Fitting an antibody to a small Falkowbacteria protein

A leucine sits on a beta strand in the middle of this site, flanked by lysines and arginines, with a helix nearby. It belongs to our target, an N-terminal domain-containing protein from Candidatus Falkowbacteria. The binder is an antibody Fv with a heavy chain (HC) and a light chain (LC). Every structure and binding outcome here comes from computation, and none is measured.

The target: MTISVKSNWTGSKNTSELVRKQIAERWGEDEAKRYNPFENCLTFKQWLKNGCVVRKDEKAIRSFIVIEKKDKKTGAVIEKRLKTIYLFYEKQVESRA

The starting antibody: VH: QVQLVESGGGVVQPGGSLRLSCAASGFTFSSAYMHWVRQVPGKGLEWVAIIFKDGSEKYYADSVQGRFTISRDNSKKTLFLRMNSLRAEDTAVYYCAKDLDDLLTFDYWGQGTLVTVSS VL: DIQMTQSPSTLSASVGDRVTITCRASQGDIKEVAWYQQKPGKAPKLLIYKADNLQSGVPSRFSGSGSGTEFTLTITSLQPEDFATYYCQQSLEGVTFGQGTKVEIK

Predicted starting complex, target first:
């Protein structure tokens, strides 16, 4: 499977570990070693852009992203806020081909 | 048995500083996100801050951004809140809260410690 | 910001009544709603997480439901110990609580 649209993951160890643990709980530690935060655990929309759909009744994996609030005058970041996002691991999707 | 005990509350003048502590026991402290949540007496709840498991990531409510600092010492199983530039609207009971499974949901709370900011 | 608005603000009920409290979000497709009970002078106690999951040790007369922007907490047979204030909480974008619903004895 070729991945042309990647995750917006920011490099956070806390969120990648959060996702890895959920993969390990569902598919085991060997599968969790295959987790790639940029490529094989994506949002529903990101999978669609890669030509894949989430199979019926699959449960999402929870993670977080950071939303920045910026001062309109200076452009400086004045607040960072957590937003919950829902991801799907590559074993939960299938190609639309 | 999970237990959270806050301390360090008191009366302080506007512009003053205060440091709250929360002693944790009965769970693996280093495996949980920890939060501060406050409540003006007789009023509703306001989330204040979160700190991630290793202390590397911290996020704050708009109302306290730049004035409060959350921190933790995993070896002493202690959560902290340093409050600077205190205002009258910071008057509240401050709760230490344990995150449930990284859900941003609070399964255990301490008894709270009262902070009063008044002239 | 996502505002959570509870209704009613105050509810008078008798022991044995079925009680329903509603929480509405100002926006979003929310799935991460929690419900808390708080008695005077005490810390909040978690009842429901992820909209409809009952926390361990909470009586089965409590239940949660809803999705999107509207959520409900139901107590199917009100007991004397259930007279309290109830709060909903979202965690989709930041963390915000509803303003509370006080359940009082009629």
């Amino acid at each position: 499977m070729t991945i042309s649209v990647k995750s917006n993951w920011t490099g956070s160890k806390n969120t990648s570990e959060l996702v890895r643990k959920q993969i390990a709980e569902r598919w085991g530690e060997d599968e969790a070693k295959r987790y790639n935060p940029f490529e094989n655990c994506l949002t529903f929309k990101q999978w669609l852009k890669n030509g894949c759909v989430v199979r019926k009744d699959e449960k999402a994996i929870r993670s977080f992203i950071v939303i920045e609030k910026k001062d309109k005058k200076t452009g400086a970041v004045i607040e960072k806020r957590l937003k919950t996002i829902y991801l799907f691991y590559e074993k939960q999707v299938e190609s639309r081909a | 048995q999970v237990q959270l005990v806050e301390s360090g509350g008191g009366v302080v003048q506007p512009g003053g500083s205060l440091r709250l502590s929360c002693a944790a026991s009965g769970f693996t402290f280093s495996s949980a996100y920890m939060h501060w949540v406050r409540q003006v007496p007789g009023k509703g709840l306001e989330w204040v801050a979160i700190i991630f498991k290793d202390g590397s990531e911290k996020y704050y409510a708009d109302s306290v951004q730049g004035r409060f600092t959350i921190s933790r010492d995993n070896s002493k199983k202690t959560l902290f809140l340093r409050m600077n530039s205190l205002r009258a609207e910071d008057t509240a009971v401050y709760y230490c809260a344990k995150d449930l499974d990284d859900l941003l949901t609070f399964d255990y709370w301490g008894q709270g410690t009262l902070v009063t900011v008044s002239s | 910001d996502i505002q959570m608005t509870q209704s009613p603000s105050t509810l008078s009920a008798s022991v044995g009544d079925r009680v329903t409290i509603t929480c509405r979000a100002s926006q979003g497709d929310i799935k991460e709603v929690a419900w808390y009970q708080q008695k005077p002078g005490k810390a909040p106690k978690l009842l429901i997480y992820k909209a409809d999951n009952l926390q361990s040790g909470v009586p089965s007369r409590f239940s949660g439901s809803g999705s999107g922007t509207e959520f409900t907490l139901t107590i199917t047979s009100l007991q004397p110990e259930d007279f309290a204030t109830y709060y909903c909480q979202q965690s989709l974008e930041g963390v915000t609580f509803g303003q509370g619903t006080k359940v009082e004895i009629k």

Numbering is sequential along each chain. Antibody residues carry HC or LC, and unprefixed residues are the target's, like that leucine, L82. Each step edits the best design so far, the parent sequence.

We begin with LC S91→T in CDR-L3, which makes predicted binding about the same. The serine hydrogen-bonds to T84 through a backbone contact. Threonine keeps that and adds a hydrogen bond to R62, but to no clear benefit, so the parent sequence stays.

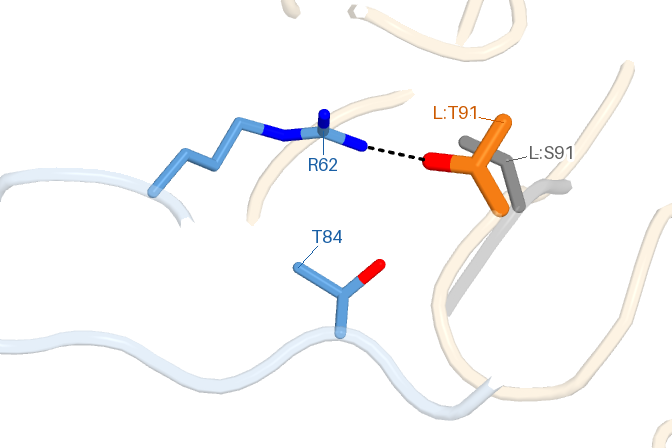
LC S91→T near target R62 and T84, with the old side chain in gray, the new one in orange and target residues in blue. Only one of the repeated predictions is pictured each time, with dashes for its possible hydrogen bonds; some don't hold up in repeat predictions, and the text doesn't count them.

Owing to HC D101→I and HC L104→V, both in CDR-H3, the modelled complex weakens sharply. Beforehand, the aspartate has no steady target contact, while the leucine rests against F64 and L82. Afterward, neither position can be placed with confidence. Valine has less reach, and the aspartate may help shape the loop, but we can't tell which edit does the damage. Both are dropped.

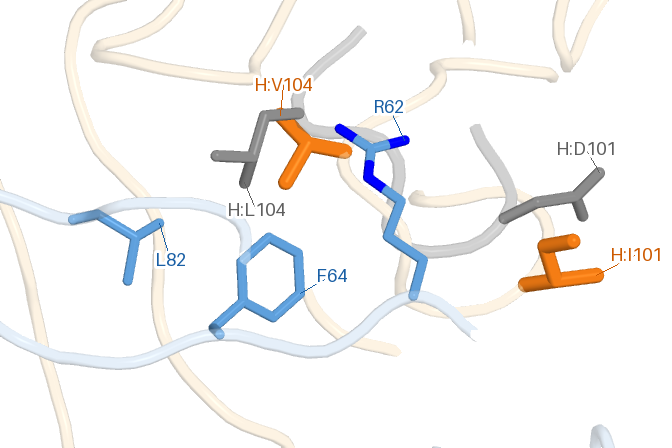
HC L104→V and HC D101→I, with target R62, F64 and L82.

Predicted affinity after HC S56→V in CDR-H2: essentially unchanged. The serine hydrogen-bonds to N14 on the helix, whereas valine has no hydroxyl and finds no lasting contact. That bond looks dispensable, though removing it earns nothing, and serine stays.

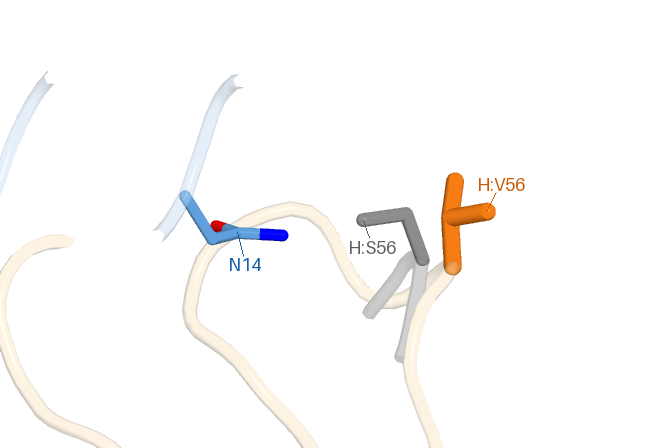
HC S56→V beside target N14.

If the binder undergoes HC F52→H, its complex is expected to form less readily. This CDR-H2 phenylalanine lies against both N14 and L82, linking helix and strand. Histidine keeps only N14. Its smaller, more polar ring is probably a poorer partner for leucine. Nearby contacts shuffle too, with HC W47 reaching L82 as HC I50 leaves it. We keep phenylalanine.

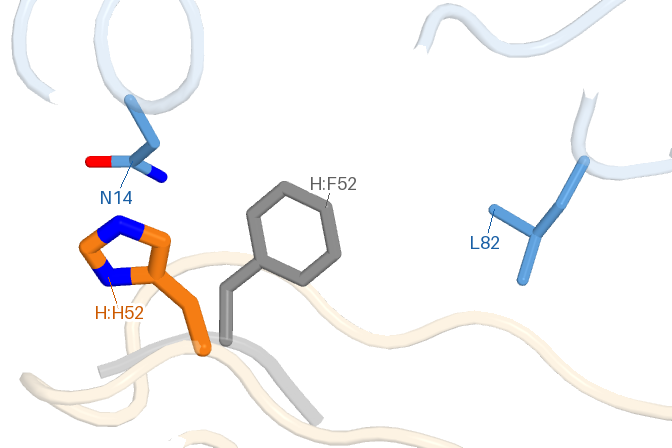
HC F52→H with target N14 and L82.

So here's the deal with the variant carrying HC D54→N and LC G94→E: it's predicted to bind about the same. The CDR-H2 aspartate only grazes N14, and asparagine makes no steady contact. In CDR-L3, glutamate preserves the glycine's backbone-to-backbone hydrogen bond with L82 and leans on R81, while contacts elsewhere with E79 and I67 slip away. Neither edit is carried forward.

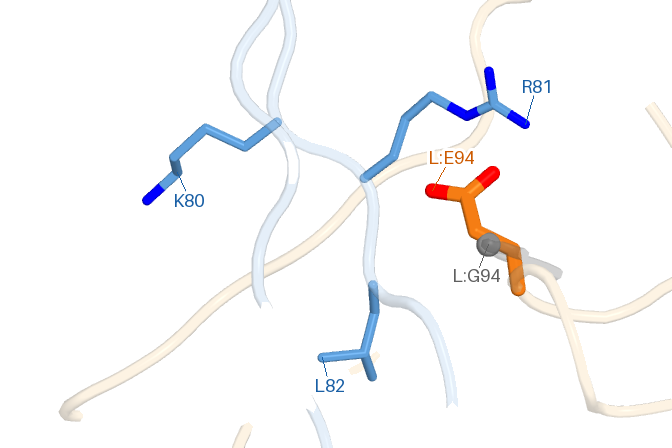
LC G94→E with target K80, R81 and L82.

HC E57→S makes predicted binding weaker. From CDR-H2, the glutamate hydrogen-bonds to S12 and N14, but serine merely brushes N14. The likely problem is reach: serine is polar, yet too short to stand in for the carboxylate. LC E93 also comes off I67. The glutamate stays.

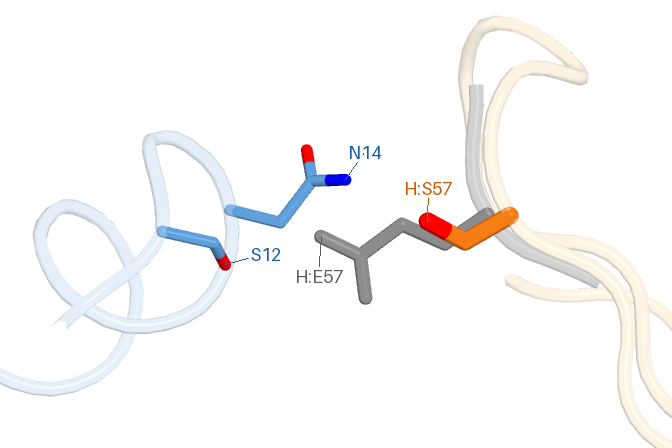
HC E57→S with target S12 and N14.

With LC G94→Y, the computed complex weakens. Tyrosine lies against R81, but the backbone bond to L82 disappears, as do the bonds from HC S56 and HC E57 to N14. Glutamate kept the L82 bond earlier, so this position can hold a side chain. The bulky ring more likely nudges the antibody out of alignment. Glycine remains.

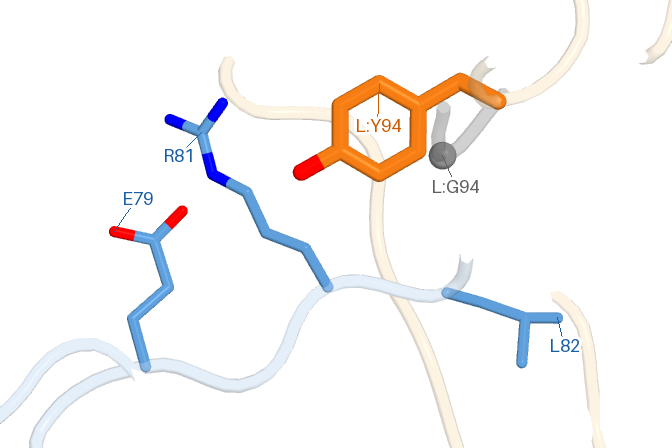
LC G94→Y with target E79, R81 and L82.

Modelled affinity after HC D102→F and LC L92→Y: improved. In CDR-H3, the aspartate touches L18 alone, while phenylalanine covers both L18 and F64, a natural match for those oily side chains. In CDR-L3, the leucine contacts just T84. Tyrosine keeps the backbone pairing there, adds further hydrogen bonding to it, and spreads across K83 and Y86.

The helix contacts shift as well. HC Y33 now bonds to N14 while HC E57 lets go of it, and HC K53 trades an awkward closeness to K21 for a salt bridge with E17. The credit belongs to the two edits as a pair, and this becomes the parent sequence.

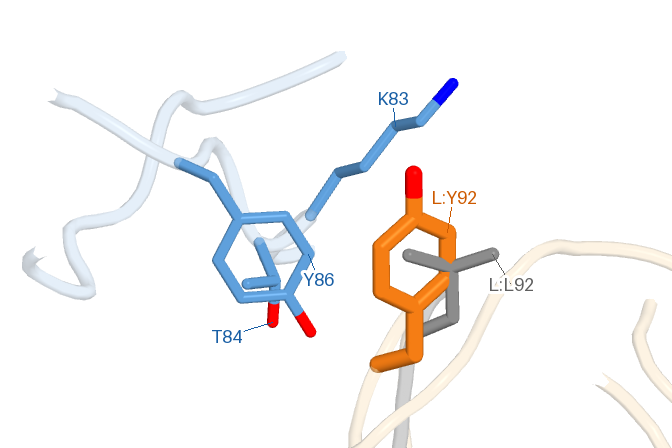
LC L92→Y with target K83, T84 and Y86.

If the new parent sequence undergoes LC E93→I, the complex is expected to form about as readily. This CDR-L3 glutamate touches I67 and forms salt bridges with R81 and K83. Isoleucine retains only a contact with K83, which LC Y92 stops touching. Exposed salt bridges often contribute little because water competes for the charges, and that may apply here. We leave the glutamate in place.

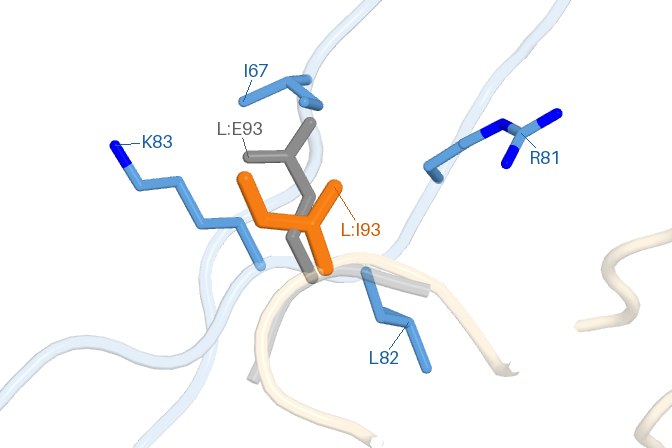
LC E93→I with target I67, R81, L82 and K83.

Here's the deal with HC F52→Q plus LC I30→E: this variant is predicted to bind far worse. Glutamine hydrogen-bonds to N14 but gives up the phenylalanine's contact with L82. In CDR-L1, glutamate settles against Y86, which isoleucine hardly reached. The HC Y33 bond to N14 also goes. Losing L82 echoes the histidine result, making HC position 52 a reasonable suspect, though the light-chain edit could share the blame. Both are discarded.

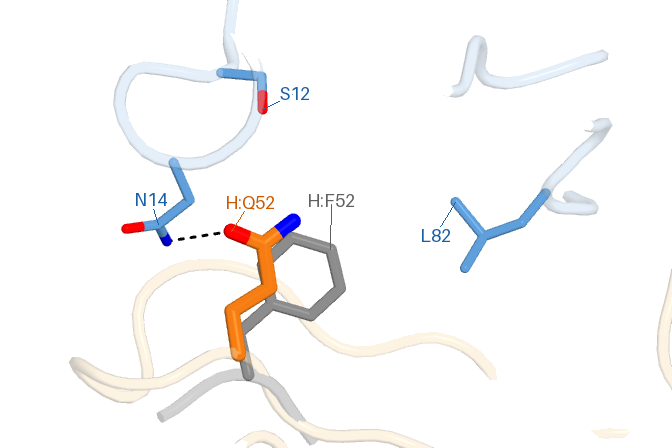
HC F52→Q with target S12, N14 and L82.

LC Y92→E makes little difference to predicted binding. Glutamate loses the ring's packing on K83 and T84, but keeps the backbone pairing with T84, stays against Y86 and hydrogen-bonds to it. So an aromatic ring appears optional here, which hints that HC F102 matters in the earlier gain. Tyrosine stays in the parent sequence.

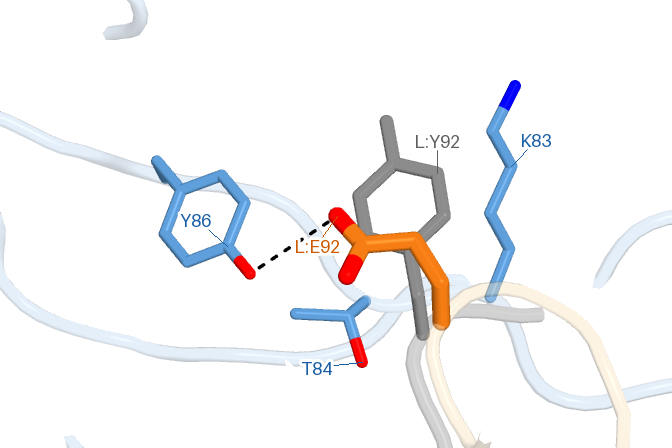
LC Y92→E with target K83, T84 and Y86.

After HC L103→R and HC L104→Q, the modelled complex holds about as well as before. Leucine at HC 103 has a backbone hydrogen bond with R62. Arginine instead puts one positive charge against another, and LC E32 loses its salt bridge with R62. Glutamine at HC 104 leaves F64 and only skims L82. New contacts may compensate, since HC F52 reaches F64, HC D101 makes a backbone bond with R62, and LC D1 pairs with K69. Neither edit is adopted.

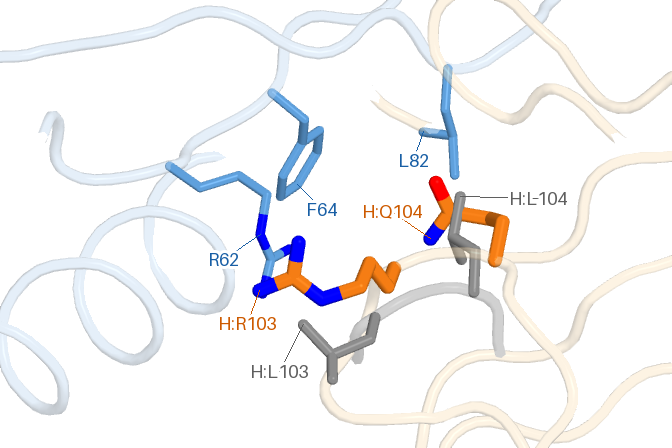
HC L103→R and HC L104→Q with target R62, F64 and L82.

Predicted affinity after HC F102→N and LC Y92→V: reduced. Asparagine still touches L18 and F64 and adds a backbone bond with R62, but offers much less nonpolar surface. Valine keeps the backbone pairing with T84 while losing the tyrosine's packing along the strand, and LC E93 parts from K83. Either edit could be responsible, because the glutamate tolerated at LC 92 still reached Y86 and valine doesn't. Both rings stay.

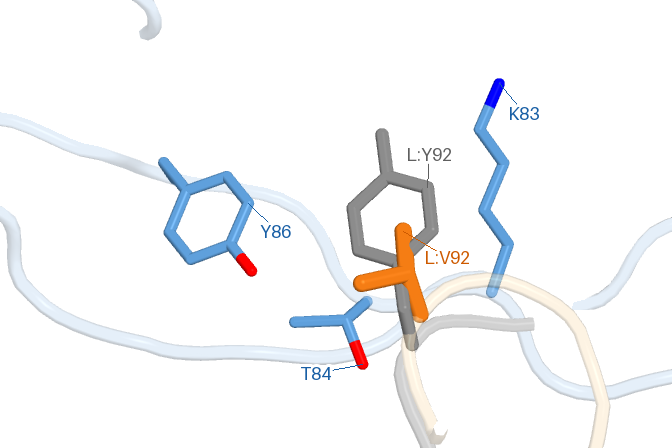
LC Y92→V with target K83, T84 and Y86.

If the binder undergoes HC L104→Q alone, the complex is expected to form about as readily. The leucine's packing on F64 and L82 gives way to glancing contact with R62 and L82, and HC L103 loses its backbone bond to R62. Perhaps HC F102 covers enough of F64 to make this affordable. The earlier valine edit had no such neighbor and came with a different partner edit, so the two aren't directly comparable. Leucine stays.

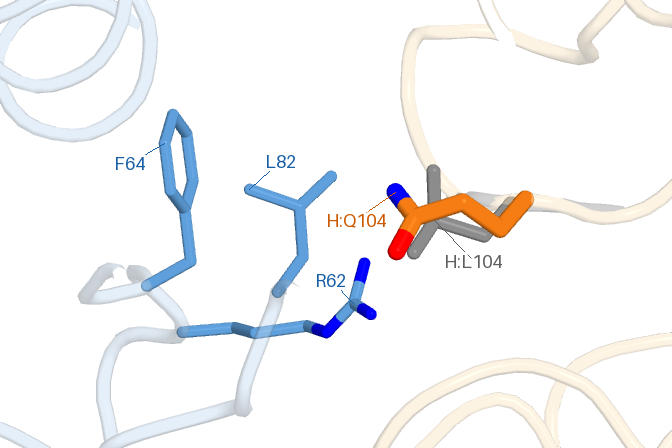
HC L104→Q with target R62, F64 and L82.

And here's the deal with the HC L103→Q variant: it's predicted to bind better. Both residues make a backbone hydrogen bond with R62. Elsewhere, HC F102 extends to N14, and LC E93 loses its salt bridge with K83. A neutral polar side chain may suit the surroundings of R62 better than leucine or another positive charge, but the contacts don't clearly explain the gain. The edit is kept.

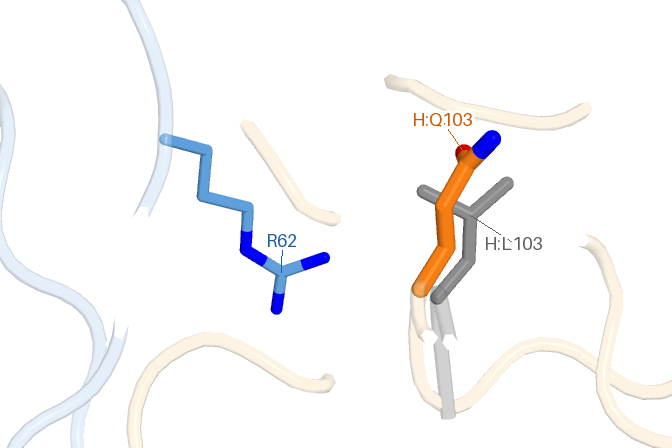
HC L103→Q beside target R62.

That makes the best design overall the one carrying HC D102→F, HC L103→Q and LC L92→Y. Its predicted binding is far better than the starting antibody's, and the modelled interface is moderately confident.

The final sequence: VH: QVQLVESGGGVVQPGGSLRLSCAASGFTFSSAYMHWVRQVPGKGLEWVAIIFKDGSEKYYADSVQGRFTISRDNSKKTLFLRMNSLRAEDTAVYYCAKDLDFQLTFDYWGQGTLVTVSS VL: DIQMTQSPSTLSASVGDRVTITCRASQGDIKEVAWYQQKPGKAPKLLIYKADNLQSGVPSRFSGSGSGTEFTLTITSLQPEDFATYYCQQSYEGVTFGQGTKVEIK

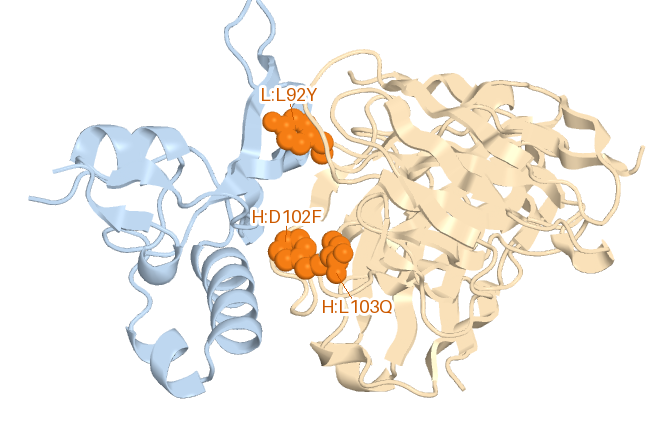
The whole final complex, with the target in pale blue, the antibody in pale orange and the side chains that differ from the start as orange spheres.

So what does this target want? The predictions favor nonpolar cover for L18, F64 and L82, with phenylalanines at HC 52 and HC 102 spanning helix and strands. HC Y59 adds contact with V66, K80 and L82, though it is never varied. Beside R62, they favor neutral, polar glutamine at HC 103, with LC E32 supplying the opposite charge.

Along the strand, the favored designs keep backbone pairing from LC 94 to L82 and from LC 92 to T84. Glycine suits LC 94, while LC 92 does well with a side chain that reaches Y86, either tyrosine or glutamate. The hydroxyl of HC S56 and the salt bridges of LC E93 look negotiable, as does the leucine at HC 104 in the later design.

The predictions argue against polar replacements at HC 52, a bulky ring at LC 94 and, at least in the starting antibody, a short side chain at HC 57. They also disfavor two combinations whose halves are never tested alone: HC D101→I with HC L104→V, and HC F102→N with LC Y92→V.